# Reshaping a nanobody against an archaeal HEPN domain protein

The target was a HEPN domain-containing protein from a Candidatus Bathyarchaeota archaeon.

Target sequence: MSEAKPSGDDYLFEIAVFLATSALNCMDEPHLYGPFRLLDALSKIVDLPKYAPCLKEDPFLQRIKAIVDEKKFLIMYNVEEFRRAIDEVVKMLAKELKRRYLETSDKEK

Starting nanobody, numbered sequentially along the chain: EVQLVESGGGLVQAGESLRLSCAASGSVISKADVGWYRQPPGKQREGVAAIYDEELILYAESVKGRFAISKANAKNTVYLQMNSLRPEDTAVYYCKVEYLYLFYWGQGTQVTVSS

Backbone model:
């Protein structure tokens, strides 16, 4: 019946629902699925600009999403490779965060 | 609300096969991520097989080549074909459906494999 694409507000609400339901569901899923659900949520957050036109897509986060979407399912059959993929994503994010912080600090001078 | 009912469990001998079914209320299976999990005696629940994004099929290493997950969208049902069963496959098997950011679990069906 409805063909309506969610608004940005609706999509944000859906992410909130996903985070809360995932927290509850993690009580019943295998112990190591917590990281998988967090990466799933990260991937959904990267998609915010598709539903909220005031936000611009971030090419760096799009690369993060691509890695996450490809690698998150490793939790089921290759935990060691899954851990390496998370470690790489965290390192990429930490480096980019430092770069953006240093840029902001220089401009405020 | 989605309700899930598993069936097809039972007592079998090692080497035999079983097919588990998970029937969902409403027409949700065609658009859902689905999976089978199991809880062996005295252990935590573990993943067995899943279908994500309608086409990505995943298996735990211990069941690969012996088990097959499938969806029958017209019947709104998920299946787990379990071949070459082993005593270590003994567990309560649970169906899980992920639909529209919500998670639904079945009540479980017992599979017991005797040696």
């Amino acid at each position: 019946m409805s063909e309506a694409k969610p608004s940005g507000d609706d999509y944000l609400f859906e992410i909130a629902v996903f985070l809360a339901t995932s927290a509850l569901n993690c009580m019943d899923e295998p112990h190591l699925y917590g990281p998988f659900r967090l990466l799933d949520a990260l991937s959904k957050i990267v998609d915010l600009p598709k539903y909220a036109p005031c936000l611009k897509e971030d090419p760096f986060l799009q690369r993060i999403k691509a890695i996450v979407d490809e690698k998150k399912f490793l939790i089921m059959y290759n935990v060691e490779e899954f851990r390496r993929a998370i470690d790489e994503v965290v390192k990429m994010l930490a480096k980019e965060l430092k770069r953006r912080y240093l840029e902001t600090s220089d401009k405020e001078k | 609300e989605v309700q899930l009912v598993e069936s097809g469990g039972g007592l079998v001998q090692a080497g035999e096969s079983l097919r588990l079914s998970c029937a969902a209320s409403g027409s949700v299976i065609s658009k859902a991520d689905v999976g089978w999990y199991r809880q062996p005696p005295g252990k935590q629940r573990e993943g067995v097989a899943a279908i994500y994004d309608e086409e990505l099929i995943l298996y735990a290493e211990s069941v690969k080549g012996r088990f097959a997950i499938s969806k029958a969208n017209a019947k709104n049902t998920v299946y787990l074909q379990m071949n070459s069963l082993r005593p270590e496959d003994t567990a309560v098997y649970y169906c899980k459906v992920e639909y529209l950011y919500l998670f639904y679990w079945g009540q479980g069906t017992q599979v017991t494999v005797s040696s």

Every structure and binding outcome described here was computed rather than measured.

## 1. Tyr52Ser

Tyr52Ser, in the nanobody's CDR2, was predicted to impair binding. Tyrosine had rested against the target's Phe36 and Phe73, whereas serine made only a backbone hydrogen bond with target Tyr33, and the nanobody docked differently. Serine was probably too small to cover the two aromatic rings. The starting design remained the current lead.

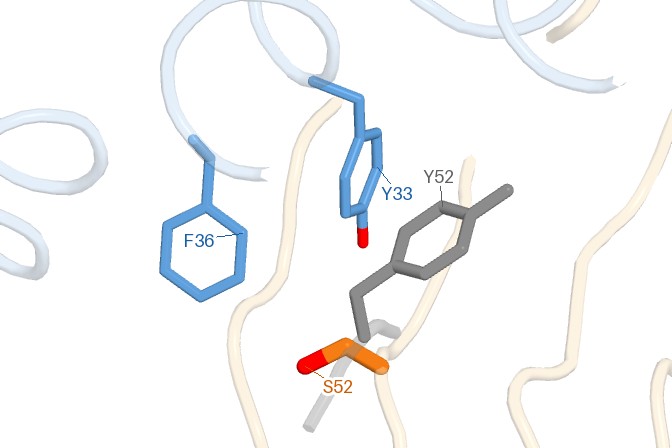
Tyr52Ser near target Tyr33 and Phe36, with the old binder overlaid on the new pose (old side chain gray, new orange, target residues blue). Throughout, dashed lines are the polar contacts of just the one model drawn; a bond that most other predictions lack is treated as absent in the text.

## 2. Leu58Arg

Computed binding went down with Leu58Arg, also in CDR2. Leucine had touched the target's Phe73 and Met76, but arginine kept only Phe73. A charged side chain seemed a poor match for this hydrophobic surface, and leucine stayed.

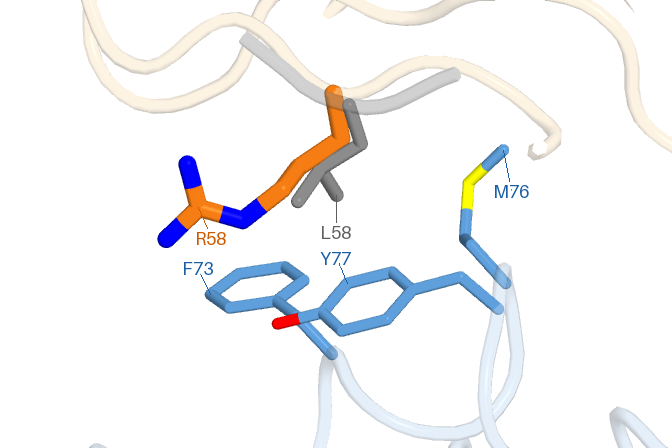
Leu58Arg with target Phe73, Met76 and Tyr77.

## 3. Phe103Asn

The CDR3 substitution Phe103Asn was predicted to improve binding, and this mutant became the current lead. Phenylalanine had lain against the target's Thr21, Ser22, Asn25 and Arg37, a polar setting for a nonpolar ring. Asparagine still touched Asn25, made a backbone hydrogen bond with it, and also hydrogen-bonded to target Glu29 and Arg37. An amide can both donate and accept hydrogen bonds, which probably suited these mixed charges.

The nanobody's framework contacts changed too. Its Tyr37 gained a hydrogen bond to target Tyr33, and its Arg45 one to the backbone of target Asp28, while its Gln44 and Trp105 each lost one.

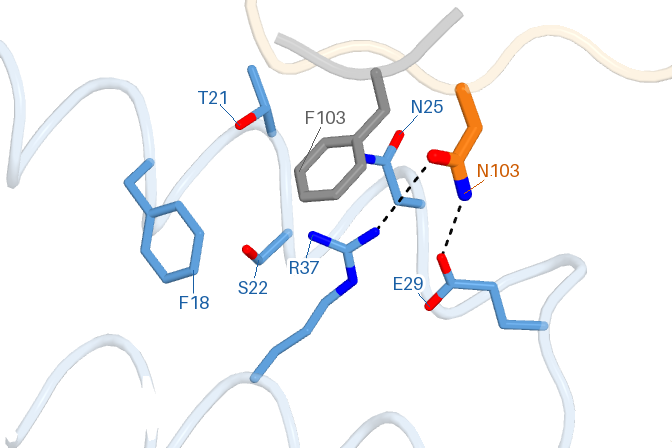
Phe103Asn among target Phe18, Thr21, Ser22, Asn25, Glu29 and Arg37.

## 4. Leu102Thr

With Leu102Thr in CDR3, computed binding fell sharply. Leucine had leaned on the target's Thr21, while the shorter, more polar threonine found no lasting partner. The nanobody shifted, and its Tyr37 lost contact with target Pro30 and Tyr33. Leucine, which was retained, may have helped seat the whole loop.

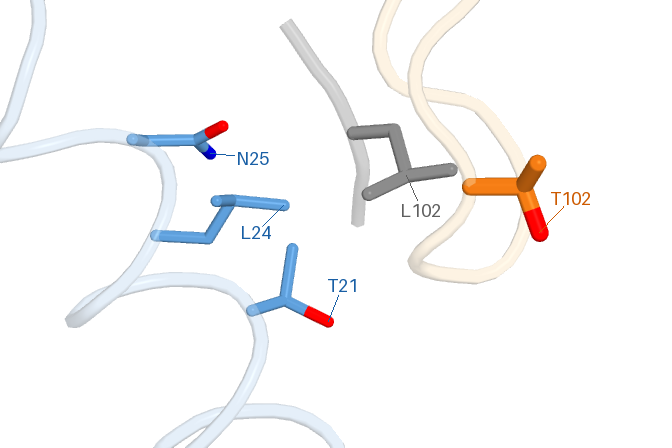
Leu102Thr beside target Thr21, Leu24 and Asn25.

## 5. Tyr52Phe, Leu56Ile and Tyr59Val

Together, the CDR2 substitutions Tyr52Phe, Leu56Ile and Tyr59Val raised computed binding, and all were carried forward. In the current lead, Tyr52 had reached only the target's Phe73; phenylalanine reached Phe36 as well. Isoleucine at 56 preserved leucine's contact with Phe73, and valine at 59, like tyrosine, merely grazed target Met76 and Tyr77. Fuller coverage of the aromatic patch may have helped, but this mutant could not show which substitution mattered.

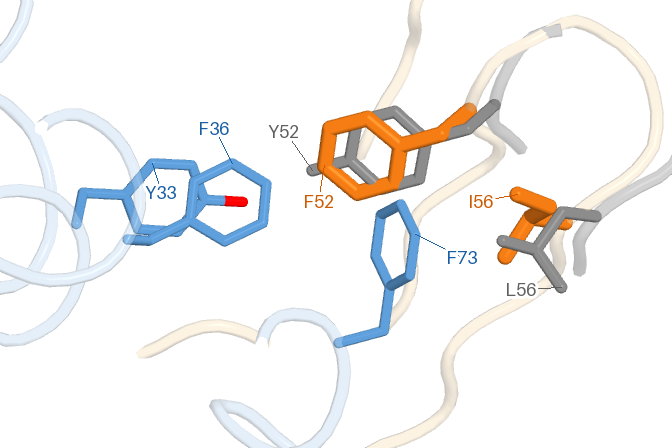
Tyr52Phe and Leu56Ile with target Tyr33, Phe36 and Phe73.

## 6. Phe52Tyr, Val59Tyr and Asn103Phe

The triple reversion Phe52Tyr, Val59Tyr and Asn103Phe was predicted to impair binding and was dropped. Contacts at nanobody positions 52 and 59 were essentially unchanged. Phe103 spread across the target's Phe18, Thr21, Ser22, Asn25 and Arg37 but gave up the hydrogen bonds with Asn25 and Glu29. Those from the nanobody's Tyr37 and Arg45 also disappeared. This cast suspicion on position 103 without isolating it.

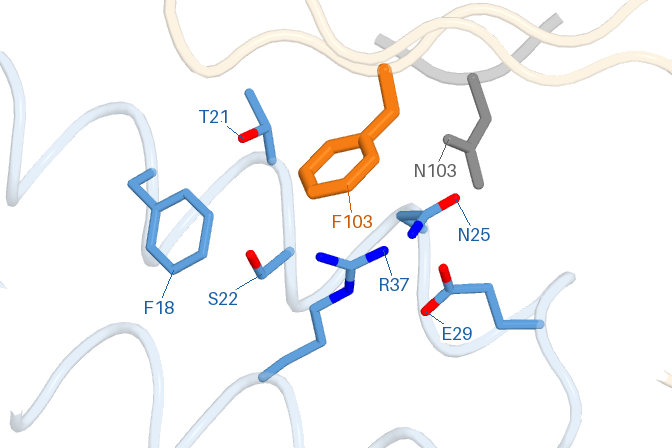
Asn103Phe with target Phe18, Thr21, Ser22, Asn25, Glu29 and Arg37.

## 7. Leu58Ile

Leu58Ile left computed binding about level. Both isomers nestled against the target's Phe73, Met76 and Tyr77, suggesting that this hydrophobic surface tolerated either branching pattern. The current lead kept leucine.

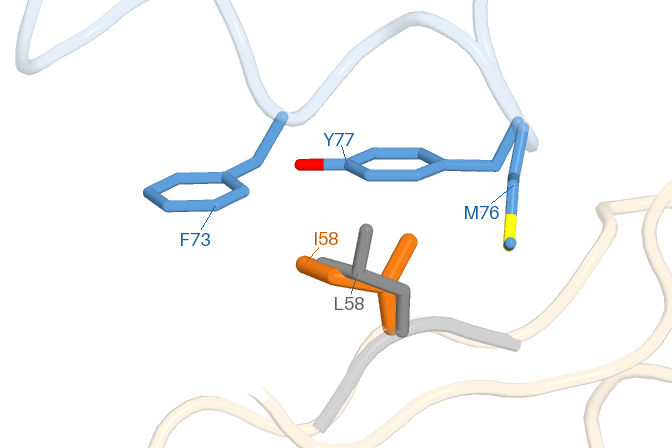
Leu58Ile against target Phe73, Met76 and Tyr77.

## 8. Leu58Met, Val59Met and Asn103Glu

Combining Leu58Met, Val59Met and Asn103Glu was predicted to impair binding severely. The mutant had no reliable docked arrangement, so its contacts could not be read. Glutamate placed a negative charge where asparagine had bonded to the target's acidic Glu29, a plausible liability, though the methionines could also have contributed. None was kept.

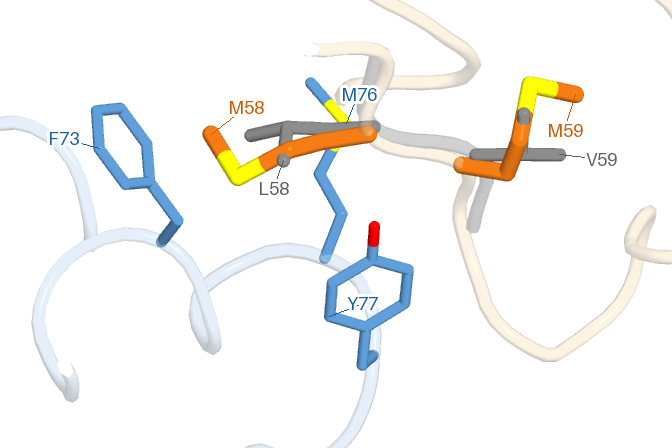
Leu58Met and Val59Met, overlaid on the earlier design's pose, with target Phe73, Met76 and Tyr77.

## 9. Phe52Val

Phe52Val lowered computed binding and was set aside. Valine held on to the target's Phe73 but lost Phe36, apparently being too short to span both.

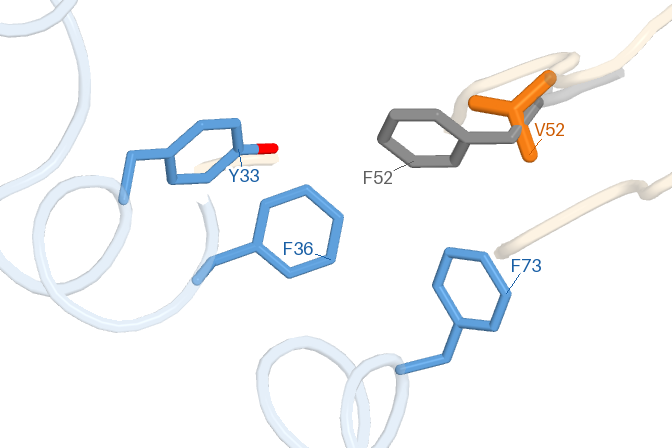
Phe52Val near target Tyr33, Phe36 and Phe73.

## 10. Phe52Leu

Phe52Leu was predicted to impair binding, so phenylalanine stayed. Although longer than valine, leucine likewise touched the target's Phe73 and missed Phe36. Hydrophobicity alone seemed insufficient without the reach and flat face of a ring.

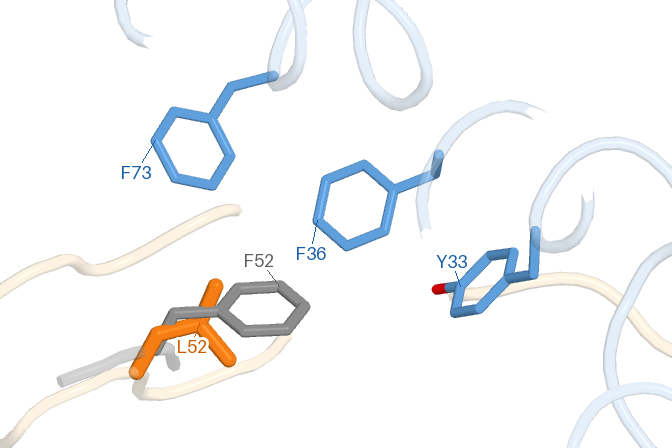
Phe52Leu near target Tyr33, Phe36 and Phe73.

## 11. Asn103Phe

On its own, Asn103Phe sent computed binding far down. The ring again lay along the target's Thr21, Ser22, Asn25 and Arg37, at the cost of the hydrogen bonds with Asn25 and Glu29. Nanobody Arg45 also released the backbone of target Asp28. Polar pairing appeared to matter more here than broad contact, and asparagine was retained. The contacts did not explain why the loss exceeded that of the triple reversion.

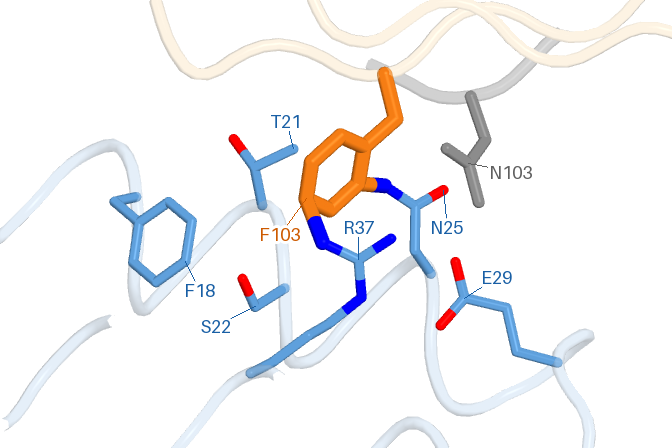
Asn103Phe among target Phe18, Thr21, Ser22, Asn25, Glu29 and Arg37.

## 12. Phe52Thr, Ile57Leu and Asn103Asp

A mutant carrying Phe52Thr, Ile57Leu and Asn103Asp showed a large drop in computed binding and was discarded. It could not be placed on the target with confidence. Threonine removed the ring that had bridged target Phe36 and Phe73, and aspartate risked repelling target Glu29. The nanobody's Ile57 had only brushed target Tyr77. The three effects could not be separated.

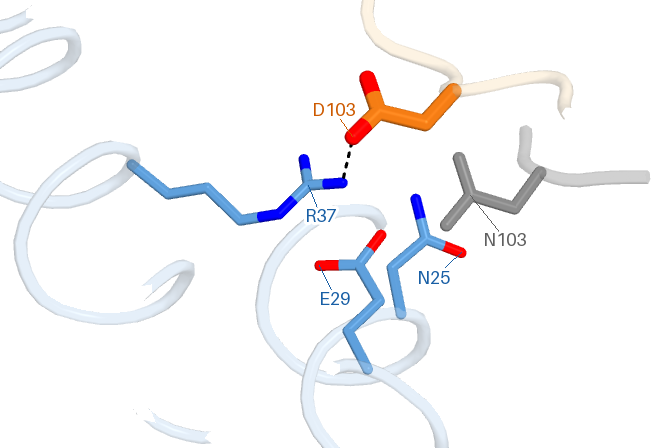
Asn103Asp with target Asn25, Glu29 and Arg37.

## 13. Asn103His

Asn103His was predicted to impair binding greatly, leaving the current lead unchanged. No dependable pose emerged to explain the loss. Histidine can form hydrogen bonds, but its bulkier ring may not have matched asparagine's fit against the target's Asn25 and Glu29.

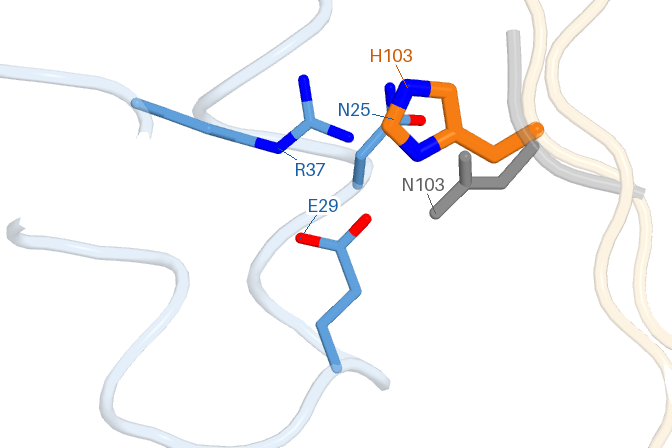
Asn103His, overlaid on the earlier design's pose, with target Asn25, Glu29 and Arg37.

## 14. Phe52Tyr

Computed binding hardly moved with Phe52Tyr. Tyrosine kept the contacts with the target's Phe36 and Phe73 and added a hydrogen bond to target Tyr33, with no evident net benefit. Either ring therefore seemed adequate, and Tyr52Phe alone was unlikely to explain the fifth mutant's gain. Phenylalanine stayed.

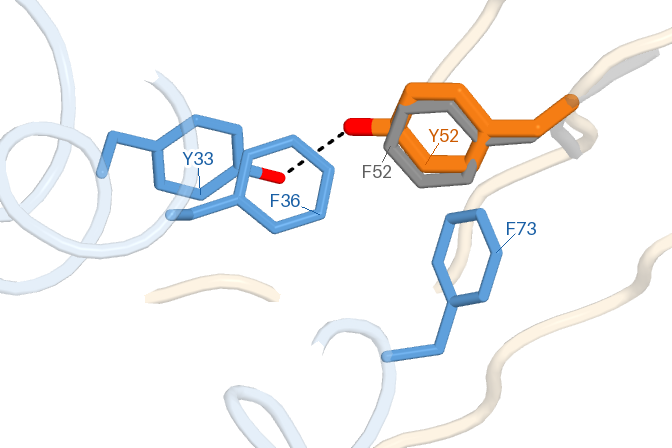
Phe52Tyr with target Tyr33, Phe36 and Phe73.

## 15. Phe52Gln

Phe52Gln brought computed binding down and was not adopted. Glutamine touched the target's Phe36 but lost Phe73, as did the nanobody's Ile56 and Leu58. The ring at 52 may thus have helped hold the rest of CDR2 against this patch.

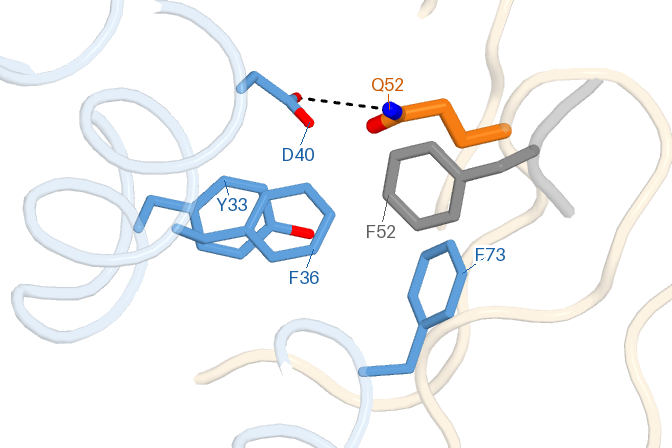
Phe52Gln near target Tyr33, Phe36, Asp40 and Phe73.

## 16. Tyr101Met

In CDR3, Tyr101Met was predicted to impair binding markedly. Tyrosine had covered the target's helical Val17, Phe18 and Thr21, with a backbone hydrogen bond to Asn25. Methionine instead touched target Glu14 and Phe18, and the backbone bond moved to Thr21. The nanobody shifted, pulling its Tyr37 off target Pro30 and Tyr33. The rigid ring, which was kept, probably positioned the loop better than a flexible chain could.

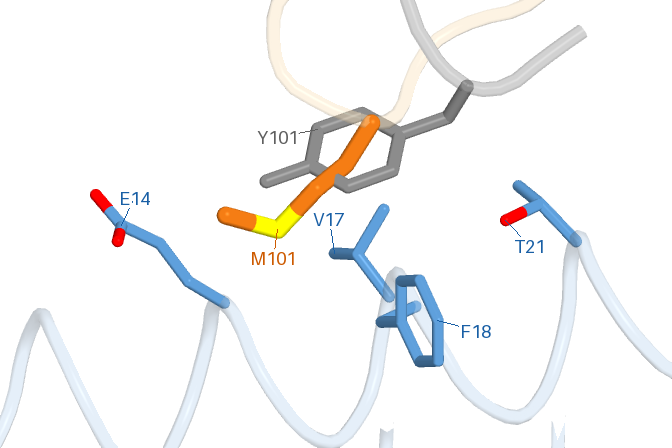
Tyr101Met along target Glu14, Val17, Phe18 and Thr21.

## 17. Val59Tyr, Glu98Gln and Asn103Phe

With Val59Tyr, Glu98Gln and Asn103Phe, computed binding dropped steeply, and the current lead stood. The mutant yielded no trustworthy pose. Glu98, in CDR3, had formed a salt bridge with the target's Arg37 while lying near the like-charged Glu29, so neutral glutamine would remove both an attraction and a repulsion. Since Asn103Phe alone had caused a large predicted loss, the other substitutions could not be judged.

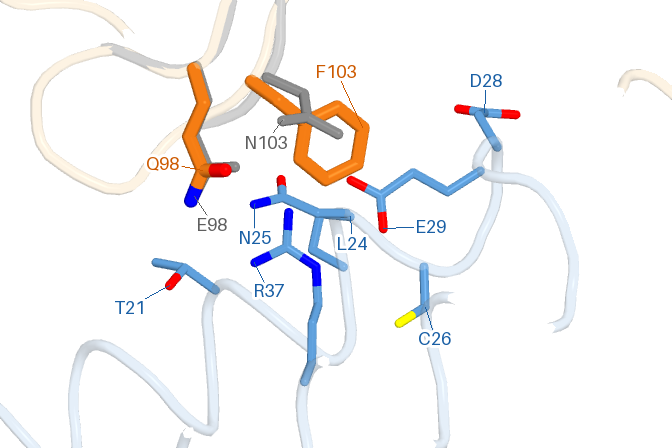
Asn103Phe and Glu98Gln, overlaid on the earlier design's pose, with target Thr21, Leu24, Asn25, Cys26, Asp28, Glu29 and Arg37.

## The resulting nanobody

The best design was the fifth mutant, carrying Tyr52Phe, Leu56Ile, Tyr59Val and Phe103Asn. It was predicted to bind far better than the starting nanobody, although its modelled interface was only moderately certain.

Final sequence: EVQLVESGGGLVQAGESLRLSCAASGSVISKADVGWYRQPPGKQREGVAAIFDEEIILVAESVKGRFAISKANAKNTVYLQMNSLRPEDTAVYYCKVEYLYLNYWGQGTQVTVSS

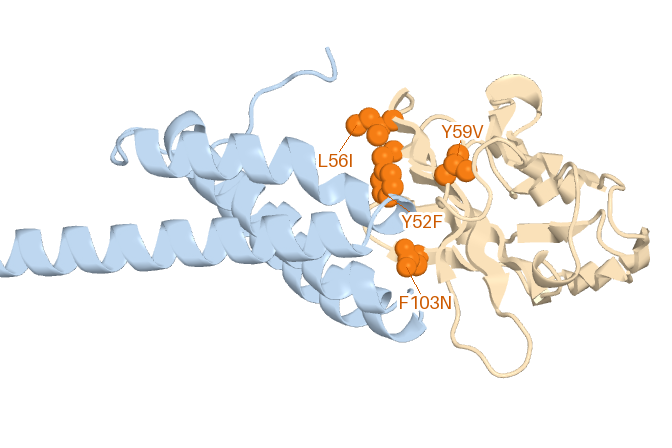
The whole final complex, with the target pale blue, the nanobody pale orange and side chains differing from the start as orange spheres.

## What the predictions favored

Over the target's hydrophobic Phe36, Phe73, Met76 and Tyr77, the predictions favored phenylalanine or tyrosine at nanobody position 52 and leucine or isoleucine at 58. Smaller or nonaromatic residues at 52 and arginine at 58 lowered computed binding. The nanobody's Ile56 and Val59 arrived together, so their separate value remained unknown.

Beside the target's polar Asn25 and Glu29, the predictions favored the small, neutral amide of asparagine at nanobody position 103. Phenylalanine and histidine were disfavored, and acidic residues looked risky but were tried only in combinations. Along the target helix bearing Val17, Phe18 and Thr21, the nanobody's Tyr101 and Leu102 appeared to anchor CDR3, since methionine at 101 or threonine at 102 shifted the whole binder.

The modelled interface also included salt bridges from nanobody Lys96 to target Glu29 and from nanobody Glu98 to target Arg37, along with framework contacts from Tyr37, Arg45 and Trp105 to the target's Asp28–Tyr33 stretch. None of these positions was tested alone, so they remained features to preserve as a precaution.